Reshaping a nanobody against a helical DUF6673 surface

A tyrosine sits on a helix of the target, with leucine, isoleucine and phenylalanine side chains for company and charged residues nearby. This patch belongs to a DUF6673 domain-containing protein from Eubacteriales Family XIII. Incertae Sedis, and the binder is a nanobody of 125 residues. Every structure and every shift in binding described here comes from computation, not experiment.

The target sequence is: MKNITIGKETFPFDAADLAARKKYCDALDQYIEAAKPIDAKYEASDKKQRDLLEQFEGICREAYAFIDKMFGEGAAIRALGENYNIDACIGAFETLNVAINEHDNNLIEKLPKKVK

The starting nanobody is: QVQLQESGGGLVQAGGSLRLSCAASGRTSRIFIVGWFRKAPGKEREFVAAINLLNGTTYYADSVKGRFAFSRDNAKNTVYLQMNSLKPEDTAVYYCVATRLLFTSVKDPDLYDYWGQGTQVTVSS

Predicted structure:
Amino acid sequence: MKNITIGKETFPFDAADLAARKKYCDALDQYIEAAKPIDAKYEASDKKQRDLLEQFEGICREAYAFIDKMFGEGAAIRALGENYNIDACIGAFETLNVAINEHDNNLIEKLPKKVK
Amino acid sequence: QVQLQESGGGLVQAGGSLRLSCAASGRTSRIFIVGWFRKAPGKEREFVAAINLLNGTTYYADSVKGRFAFSRDNAKNTVYLQMNSLKPEDTAVYYCVATRLLFTSVKDPDLYDYWGQGTQVTVSS
Repeated sequence: MKNITIGKETFPFDAADLAARKKYCDALDQYIEAAKPIDAKYEASDKKQRDLLEQFEGICREAYAFIDKMFGEGAAIRALGENYNIDACIGAFETLNVAINEHDNNLIEKLPKKVK
Repeated sequence: QVQLQESGGGLVQAGGSLRLSCAASGRTSRIFIVGWFRKAPGKEREFVAAINLLNGTTYYADSVKGRFAFSRDNAKNTVYLQMNSLKPEDTAVYYCVATRLLFTSVKDPDLYDYWGQGTQVTVSS
């Protein structure tokens, strides 16, 4: 069984499964669209510490939504807890990206190198 | 922990082209966004372009849109910036930048963890 560990939780994840890859792409697209207004609000602000805090809080909320979309409702709280930590939220994206890149690099190494 | 090495700068006549390269080394699997900023004498650092490595989305400053284009070679951990139709106003030191932060605020220089040493681009009239 192929798995991925996010925070304190381990989830099934197979980077070779196309349904899983589509879910990842869709969840990532939704995160990026949700992050745009959050980031735009910060860009338009005086960029004080409180403004940055609001941006981080919004980004963590959307990262939790991303994790839940990937692994089911409640997954983010089980994995990362109820209190937001920006580094942990970013780490979830990092962990998935590493798993996908390792799979894809490994796959390219095994394919015929020259296709007519 | 991540080092960025730019190359490909130089002197070119207006209307000409250059291709900048940014090679990353170290713990590069954790880089989500790579970009370019430029600094001309007497001016503030200016955002030029960025690429989100997770989904391939590219961002360009209005002043370079349509003239500059990203490409990448994942096997070499290298991104390229093709700069066409160069103008004297493009003259600057160009810095490759990278971050582990996945924000959409790509134009804010404070969000970039890693900066290269810079490569000079000079566009003569």

Residues are numbered sequentially along each chain, not by an antibody scheme. At the start, the binder's CDR1 loop lies by the target's Phe93 and Glu94, CDR2 reaches Leu28 and Asn97, and CDR3 runs past Tyr31 toward Asp39 and Glu43. Every change is made in the binder, and each mutant is built on the best design so far, called the baseline.

We begin with F32V and L101V. The binder's Phe32, in CDR1, rests against the target's Phe93, Glu94 and Asn97, while its Leu101, in CDR3, touches Ile90. How does this mutant compare with the baseline? It is predicted to bind worse. Val101 still reaches Ile90, but Val32 has no steady contact, and a new backbone hydrogen bond from the binder's Ser105 to Asp39 does not compensate. Valine is probably too short to replace the ring.

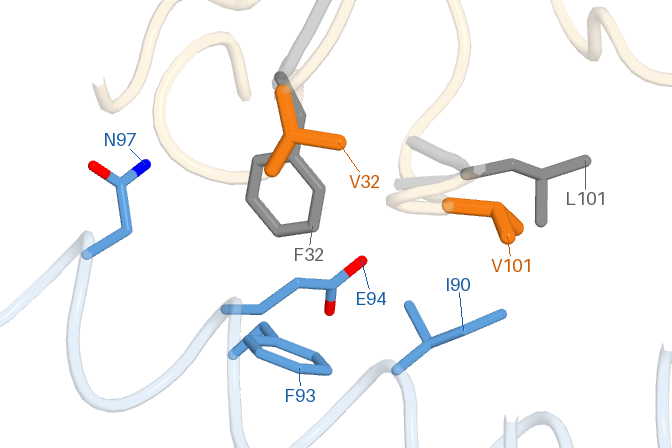
F32V and L101V beside the target's Ile90, Phe93, Glu94 and Asn97, with old side chains gray, new ones orange and target residues blue. Throughout, dashed lines are the polar contacts of just the one model drawn; only those that persist from model to model count as bonds in the text.

F32S and L101R alter the same residues, which face the target's Phe93 and Ile90 respectively. Do you expect affinity to go up or down? Sharply down, in the prediction, and the mutant has no reliable bound arrangement. A small hydroxyl and a long charged side chain are both likely to be poor partners for that hydrocarbon surface.

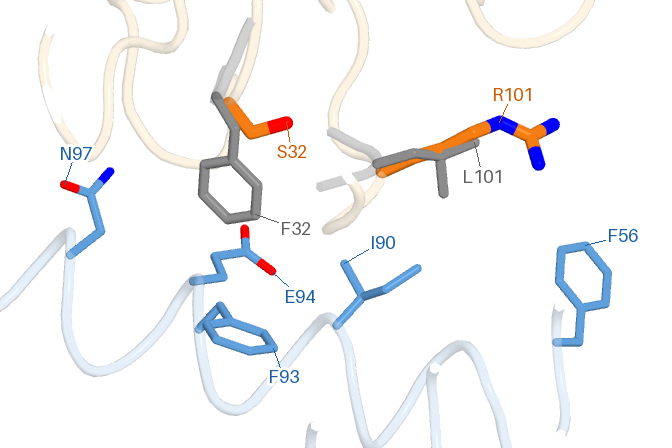
F32S and L101R laid onto the baseline's pose, near the target's Phe56, Ile90, Phe93 and Glu94.

Now take N55I with R100Y. The binder's Asn55, in CDR2, only grazes the target's Leu28, Asp29 and Ile32, and its Arg100, in CDR3, forms a salt bridge with Glu94. Would this mutant bind better or worse? Far worse, by the computation, with no trustworthy placement. Tyrosine cannot form a salt bridge, which is a plausible cost, though Ile55 may contribute too.

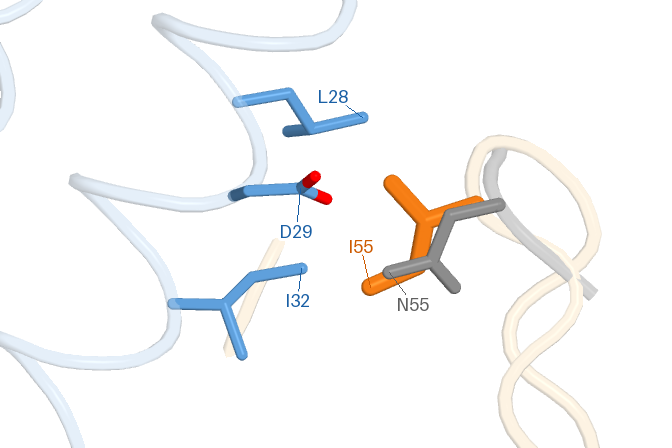
N55I laid onto the baseline's pose, near the target's Leu28, Asp29 and Ile32.

Consider L54R and T104V. The binder's Leu54, in CDR2, nestles against the target's Leu28 and Asn97. Its Thr104, in CDR3, leans on Lys36 and hydrogen bonds to Asp39 through both backbone and side chain. How does binding compare after these changes? It is predicted to be much weaker, and the docking becomes uncertain. Valine has threonine's shape but lacks its hydroxyl, and arginine brings charge to a leucine contact, so either could be responsible.

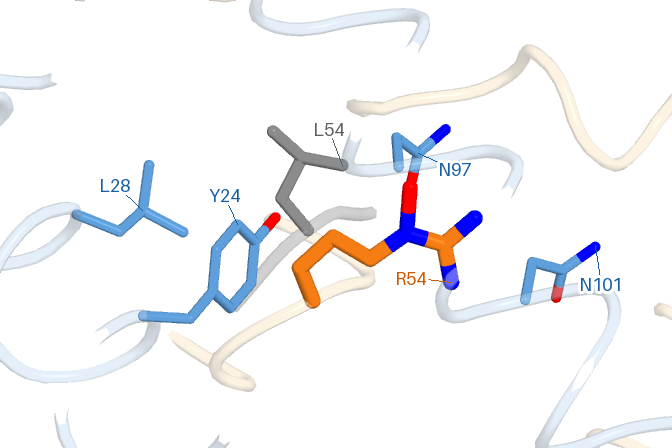
L54R beside the target's Tyr24, Leu28, Asn97 and Asn101.

R30F and F32V both fall in CDR1, where the binder's Arg30 pairs with the target's Glu94 and its Phe32 lies on Phe93. Which way does affinity move? The computed affinity falls steeply, and no convincing complex emerges. Val32 kept a pose in its earlier pairing, so giving up the salt bridge as well may leave this loop too little to hold.

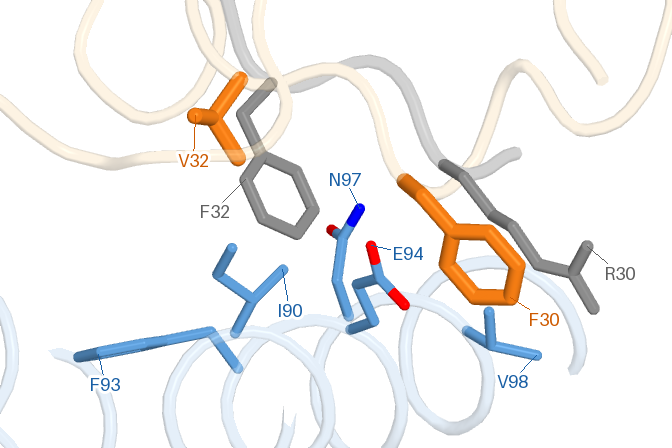
R30F and F32V near the target's Ile90, Phe93, Glu94 and Asn97.

R30N and D108G replace the binder's Arg30, partner of the target's Glu94, and its Asp108, which brushes Glu43 from CDR3. Would you expect better or worse binding? Better, the prediction says, and this mutant becomes the baseline. Asn30 rests against Glu94, the binder's Arg27 takes up the salt bridge, and its Ser29 moves in alongside. Its Arg100 also gains contact with Ile90. Gly108 makes no steady contact, but losing an acid near Glu43 may ease repulsion. Either change could account for the gain.

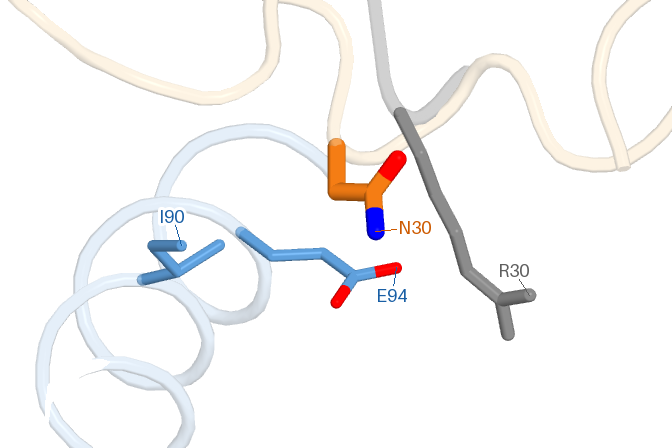
R30N beside the target's Ile90 and Glu94.

Next come F32R and L101I. In this baseline the binder's Phe32 covers the target's Ile90, Phe93 and Glu94, and its Leu101 touches Phe56 and Ile90. How does the mutant compare? Its modelled binding is far poorer, with no dependable pose. Arginine might seem suited to Glu94, but it gives up a flat ring beside hydrophobic neighbors. Isoleucine's branching near the backbone could also disturb CDR3.

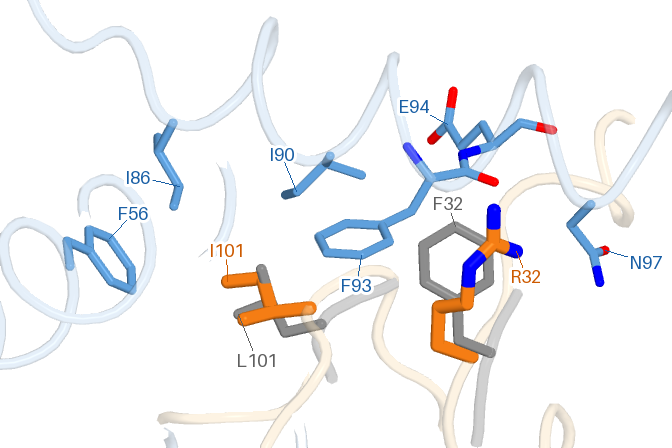
F32R and L101I near the target's Phe56, Ile90, Phe93 and Glu94.

F103M and L111F both lie in CDR3. The binder's Phe103 now only skims the target's Asp39, Gln55 and Ile59, and its Leu111 hardly reaches Glu43. Do these changes push affinity up or down? Up, as computed, and both carry forward. Met103 settles against Gln55, and Phe111 meets Tyr42, Leu52 and Gln55, although the binder's Leu101 slips away from Phe56. A flexible chain and a broad ring seem to turn marginal contacts into closer ones, but their shares cannot be separated.

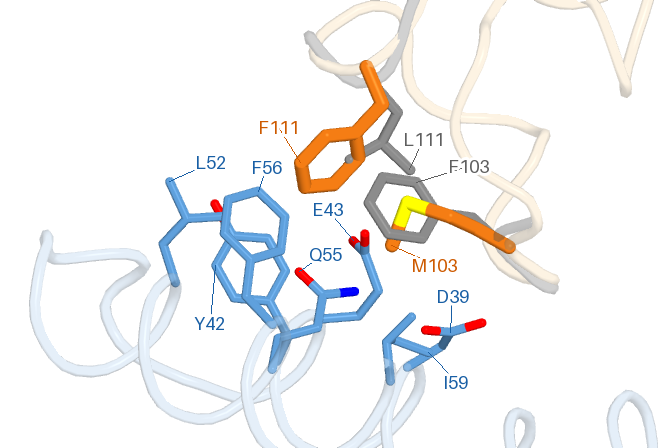
F103M and L111F among the target's Tyr42, Glu43, Leu52, Gln55 and Ile59.

T99S and T104N replace the binder's Thr99, which has no steady target contact, and its Thr104, which touches the target's Lys36 and bonds to Asp39. Would this mutant bind better or worse than the baseline? Worse, according to the prediction. Yet Asn104 keeps those interactions and adds a hydrogen bond to the backbone of the target's Ile32, while the binder's Asp110 bonds to Tyr42. The binder's Leu102 does lose touch with Ile32, but the contacts do not clearly explain the decline.

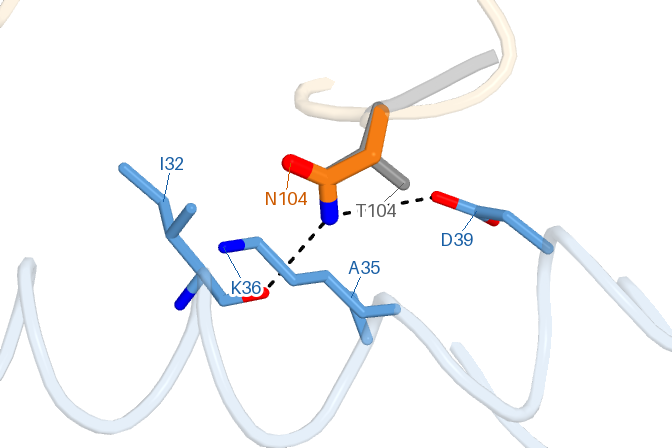
T104N beside the target's Ile32, Ala35, Lys36 and Asp39.

Turn to L101D and S105N. The binder's Leu101 now lightly brushes the target's Phe56 and Ile90, and its Ser105 sits against Glu43. How does binding compare? It is predicted to be far weaker, and the binder's position is unresolved. A carboxylate beside hydrophobic residues is probably costly, even where leucine made little contact, and Asn105 may add crowding.

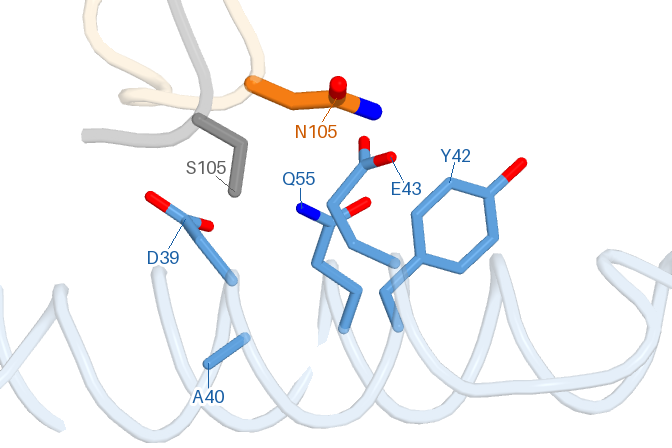
S105N near the target's Asp39, Tyr42, Glu43 and Gln55.

N55F and S105R enlarge the binder's Asn55, at the fringe of the target's Leu28, Asp29 and Ile32, and its Ser105, next to Glu43. What is your guess for affinity, up or down? The prediction is a large drop, without a credible complex. Arginine could in principle pair with Glu43, but there may be too little room for it, or for the ring at position 55.

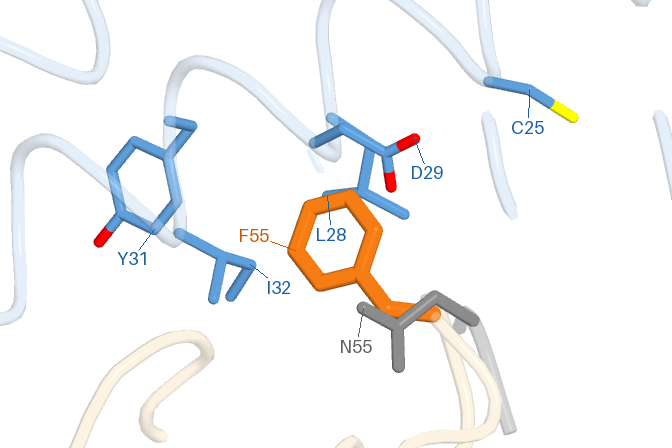
N55F laid onto the baseline's pose, near the target's Leu28, Asp29, Tyr31 and Ile32.

With L54F and S105Q, the changes fall on the binder's Leu54, against the target's Leu28 and Asn97, and again on Ser105, against Glu43. Would the mutant bind better or worse? Much worse, as modelled, and no firm pose is found. Asparagine, arginine and glutamine at 105 have all accompanied large losses, which suggests limited space there, though each came with another change.

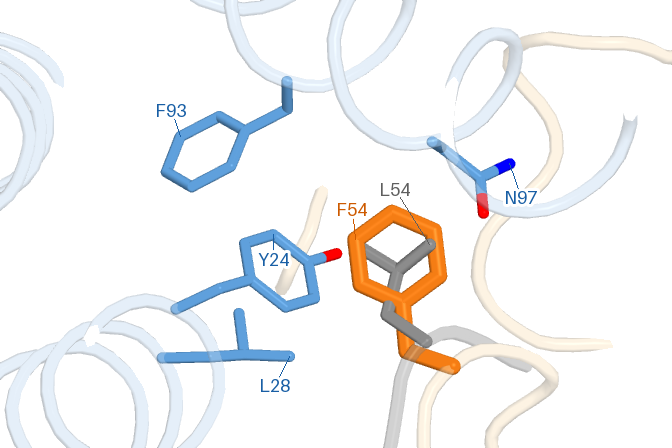
L54F beside the target's Tyr24, Leu28, Phe93 and Asn97.

F32M and T104E replace the binder's ring on the target's Ile90, Phe93 and Glu94, and its hydroxyl at Asp39. How does this mutant measure up to the baseline? Its predicted binding is far worse, and its placement is uncertain. Glutamate puts a negative charge where threonine bonded to an acid, and methionine, though hydrophobic, may not reproduce a flat aromatic face.

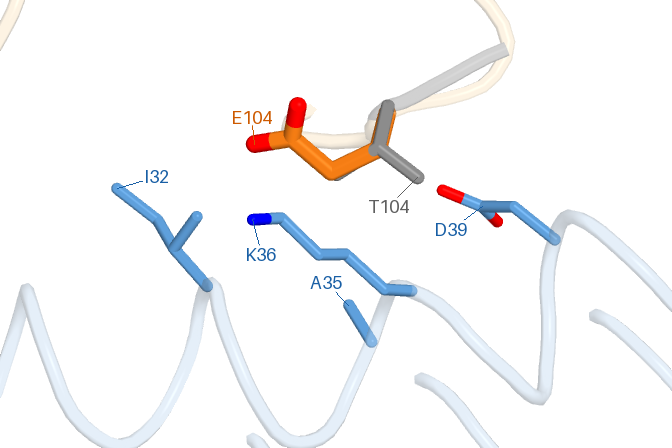
T104E beside the target's Ile32, Ala35, Lys36 and Asp39.

Now try N30H with L102V. The binder's Asn30 touches the target's Glu94. Its Leu102 fits against Tyr31, Ile32 and Phe93, with a backbone hydrogen bond to Tyr31. Does affinity rise or fall? It falls a long way in the prediction. His30 still touches Glu94, and Val102 keeps the hydrogen bond and both aromatic neighbors, losing only Ile32. The shorter side chain may underfill this hollow, but the contacts alone hardly account for so large a drop.

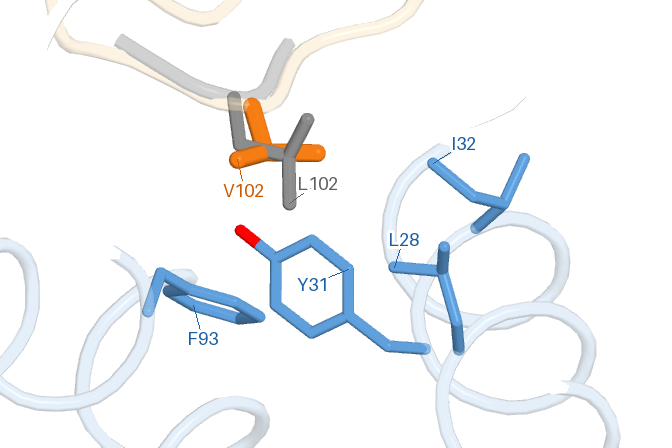
L102V among the target's Leu28, Tyr31, Ile32 and Phe93.

R100V and L102F alter the binder's Arg100, which now forms a salt bridge with the target's Asp87 and lies along Ile90, and its Leu102, beside Tyr31, Ile32 and Phe93. Better or worse than the baseline? Far worse is the computed answer, with no reliable docking. Valine gives up both charge and reach, and phenylalanine may overfill the space that leucine occupies.

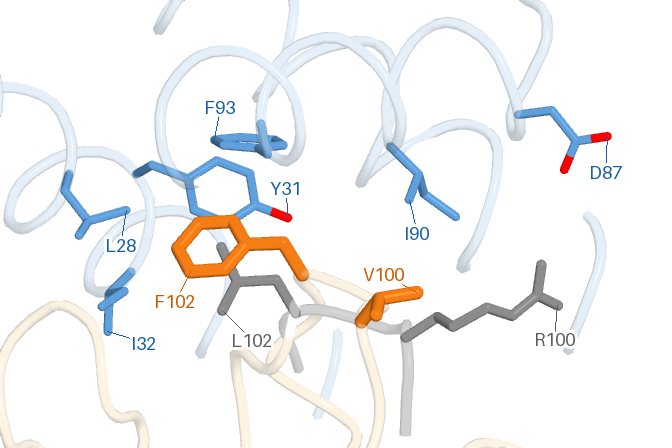
R100V and L102F near the target's Tyr31, Ile32, Asp87, Ile90 and Phe93.

Consider V34M and F111H. The binder's Val34, in CDR1, has no steady target contact, while its Phe111 rests on the target's Tyr42, Leu52 and Gln55. How does binding compare afterward? It is predicted to improve, and this mutant becomes the baseline. His111 lets go of Leu52 but stays against Tyr42 and Gln55, adding a hydrogen bond to Gln55. The binder's Asp110 also gains a salt bridge with Lys47. A polar ring seems to suit this partly polar edge. Met34 stays off the target, though an indirect effect is possible.

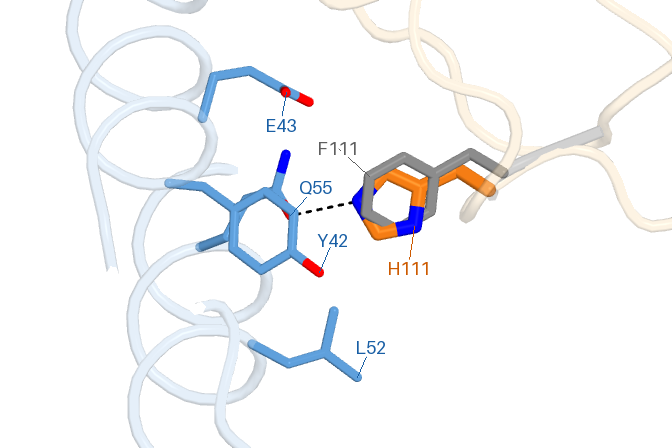
F111H among the target's Tyr42, Glu43, Leu52 and Gln55.

L54Y and T104D replace the binder's Leu54, against the target's Leu28 and Asn97, and its Thr104, which touches Ile32 and Lys36 and bonds to Asp39. Do you expect affinity to go up or down? Down, in the prediction. Tyr54 trades Leu28 for Phe93, and Asp104 keeps the backbone bond to Asp39 but loses the side-chain one. The binder's Leu102 gains Ile59, Cys89 and Ile90, while its Phe32 loses Ile90, Phe93 and Glu94. Tyrosine may be displacing Phe32, and neighboring acids may repel.

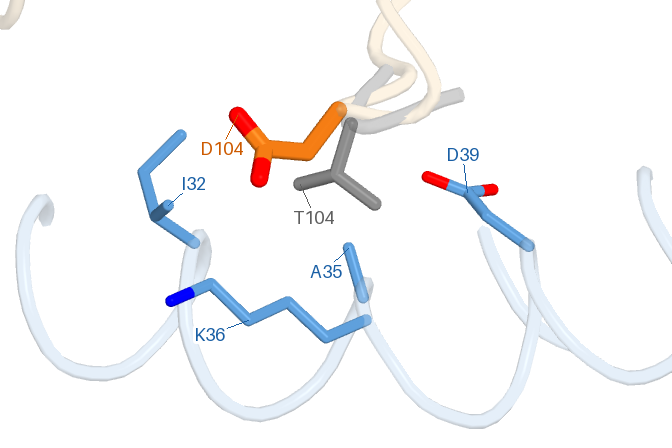
T104D beside the target's Ile32, Ala35, Lys36 and Asp39.

The best design overall is therefore the baseline left by V34M and F111H. It differs from the start by R30N, V34M, F103M, D108G and L111H, and is predicted to bind far better, with a confidently modelled interface.

Its sequence is: QVQLQESGGGLVQAGGSLRLSCAASGRTSNIFIMGWFRKAPGKEREFVAAINLLNGTTYYADSVKGRFAFSRDNAKNTVYLQMNSLKPEDTAVYYCVATRLLMTSVKGPDHYDYWGQGTQVTVSS

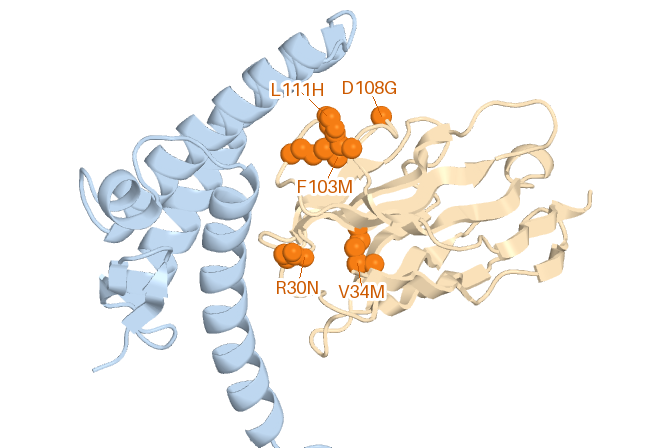
The final complex, with the target pale blue, the binder pale orange and the side chains that differ from the start as orange spheres.

What does this target want from a binder? Since the changes came in pairs, the preference at any single position is an inference. At the center, the predictions favor well-fitted hydrophobic side chains on the binder: Phe32 on the target's Ile90, Phe93 and Glu94, Leu54 on Leu28, Leu101 by Phe56, and Leu102 against Tyr31, Ile32 and Phe93. Beside the target's Asp39 and Glu43, they favor the small hydroxyl residues Thr104 and Ser105.

Around the rim, the predictions favor complementary polar groups. The binder's Arg27, Ser29 and Asn30 gather at the target's Glu94, Arg100 pairs with Asp87, and Asp110 pairs with Lys47. Position 111 seems to suit a ring against Tyr42, preferably one that can also hydrogen bond to Gln55. The predictions argue against charging or reshaping the hydrophobic center, removing Arg100, placing an acid at 104, or adding bulk at 55 or 105.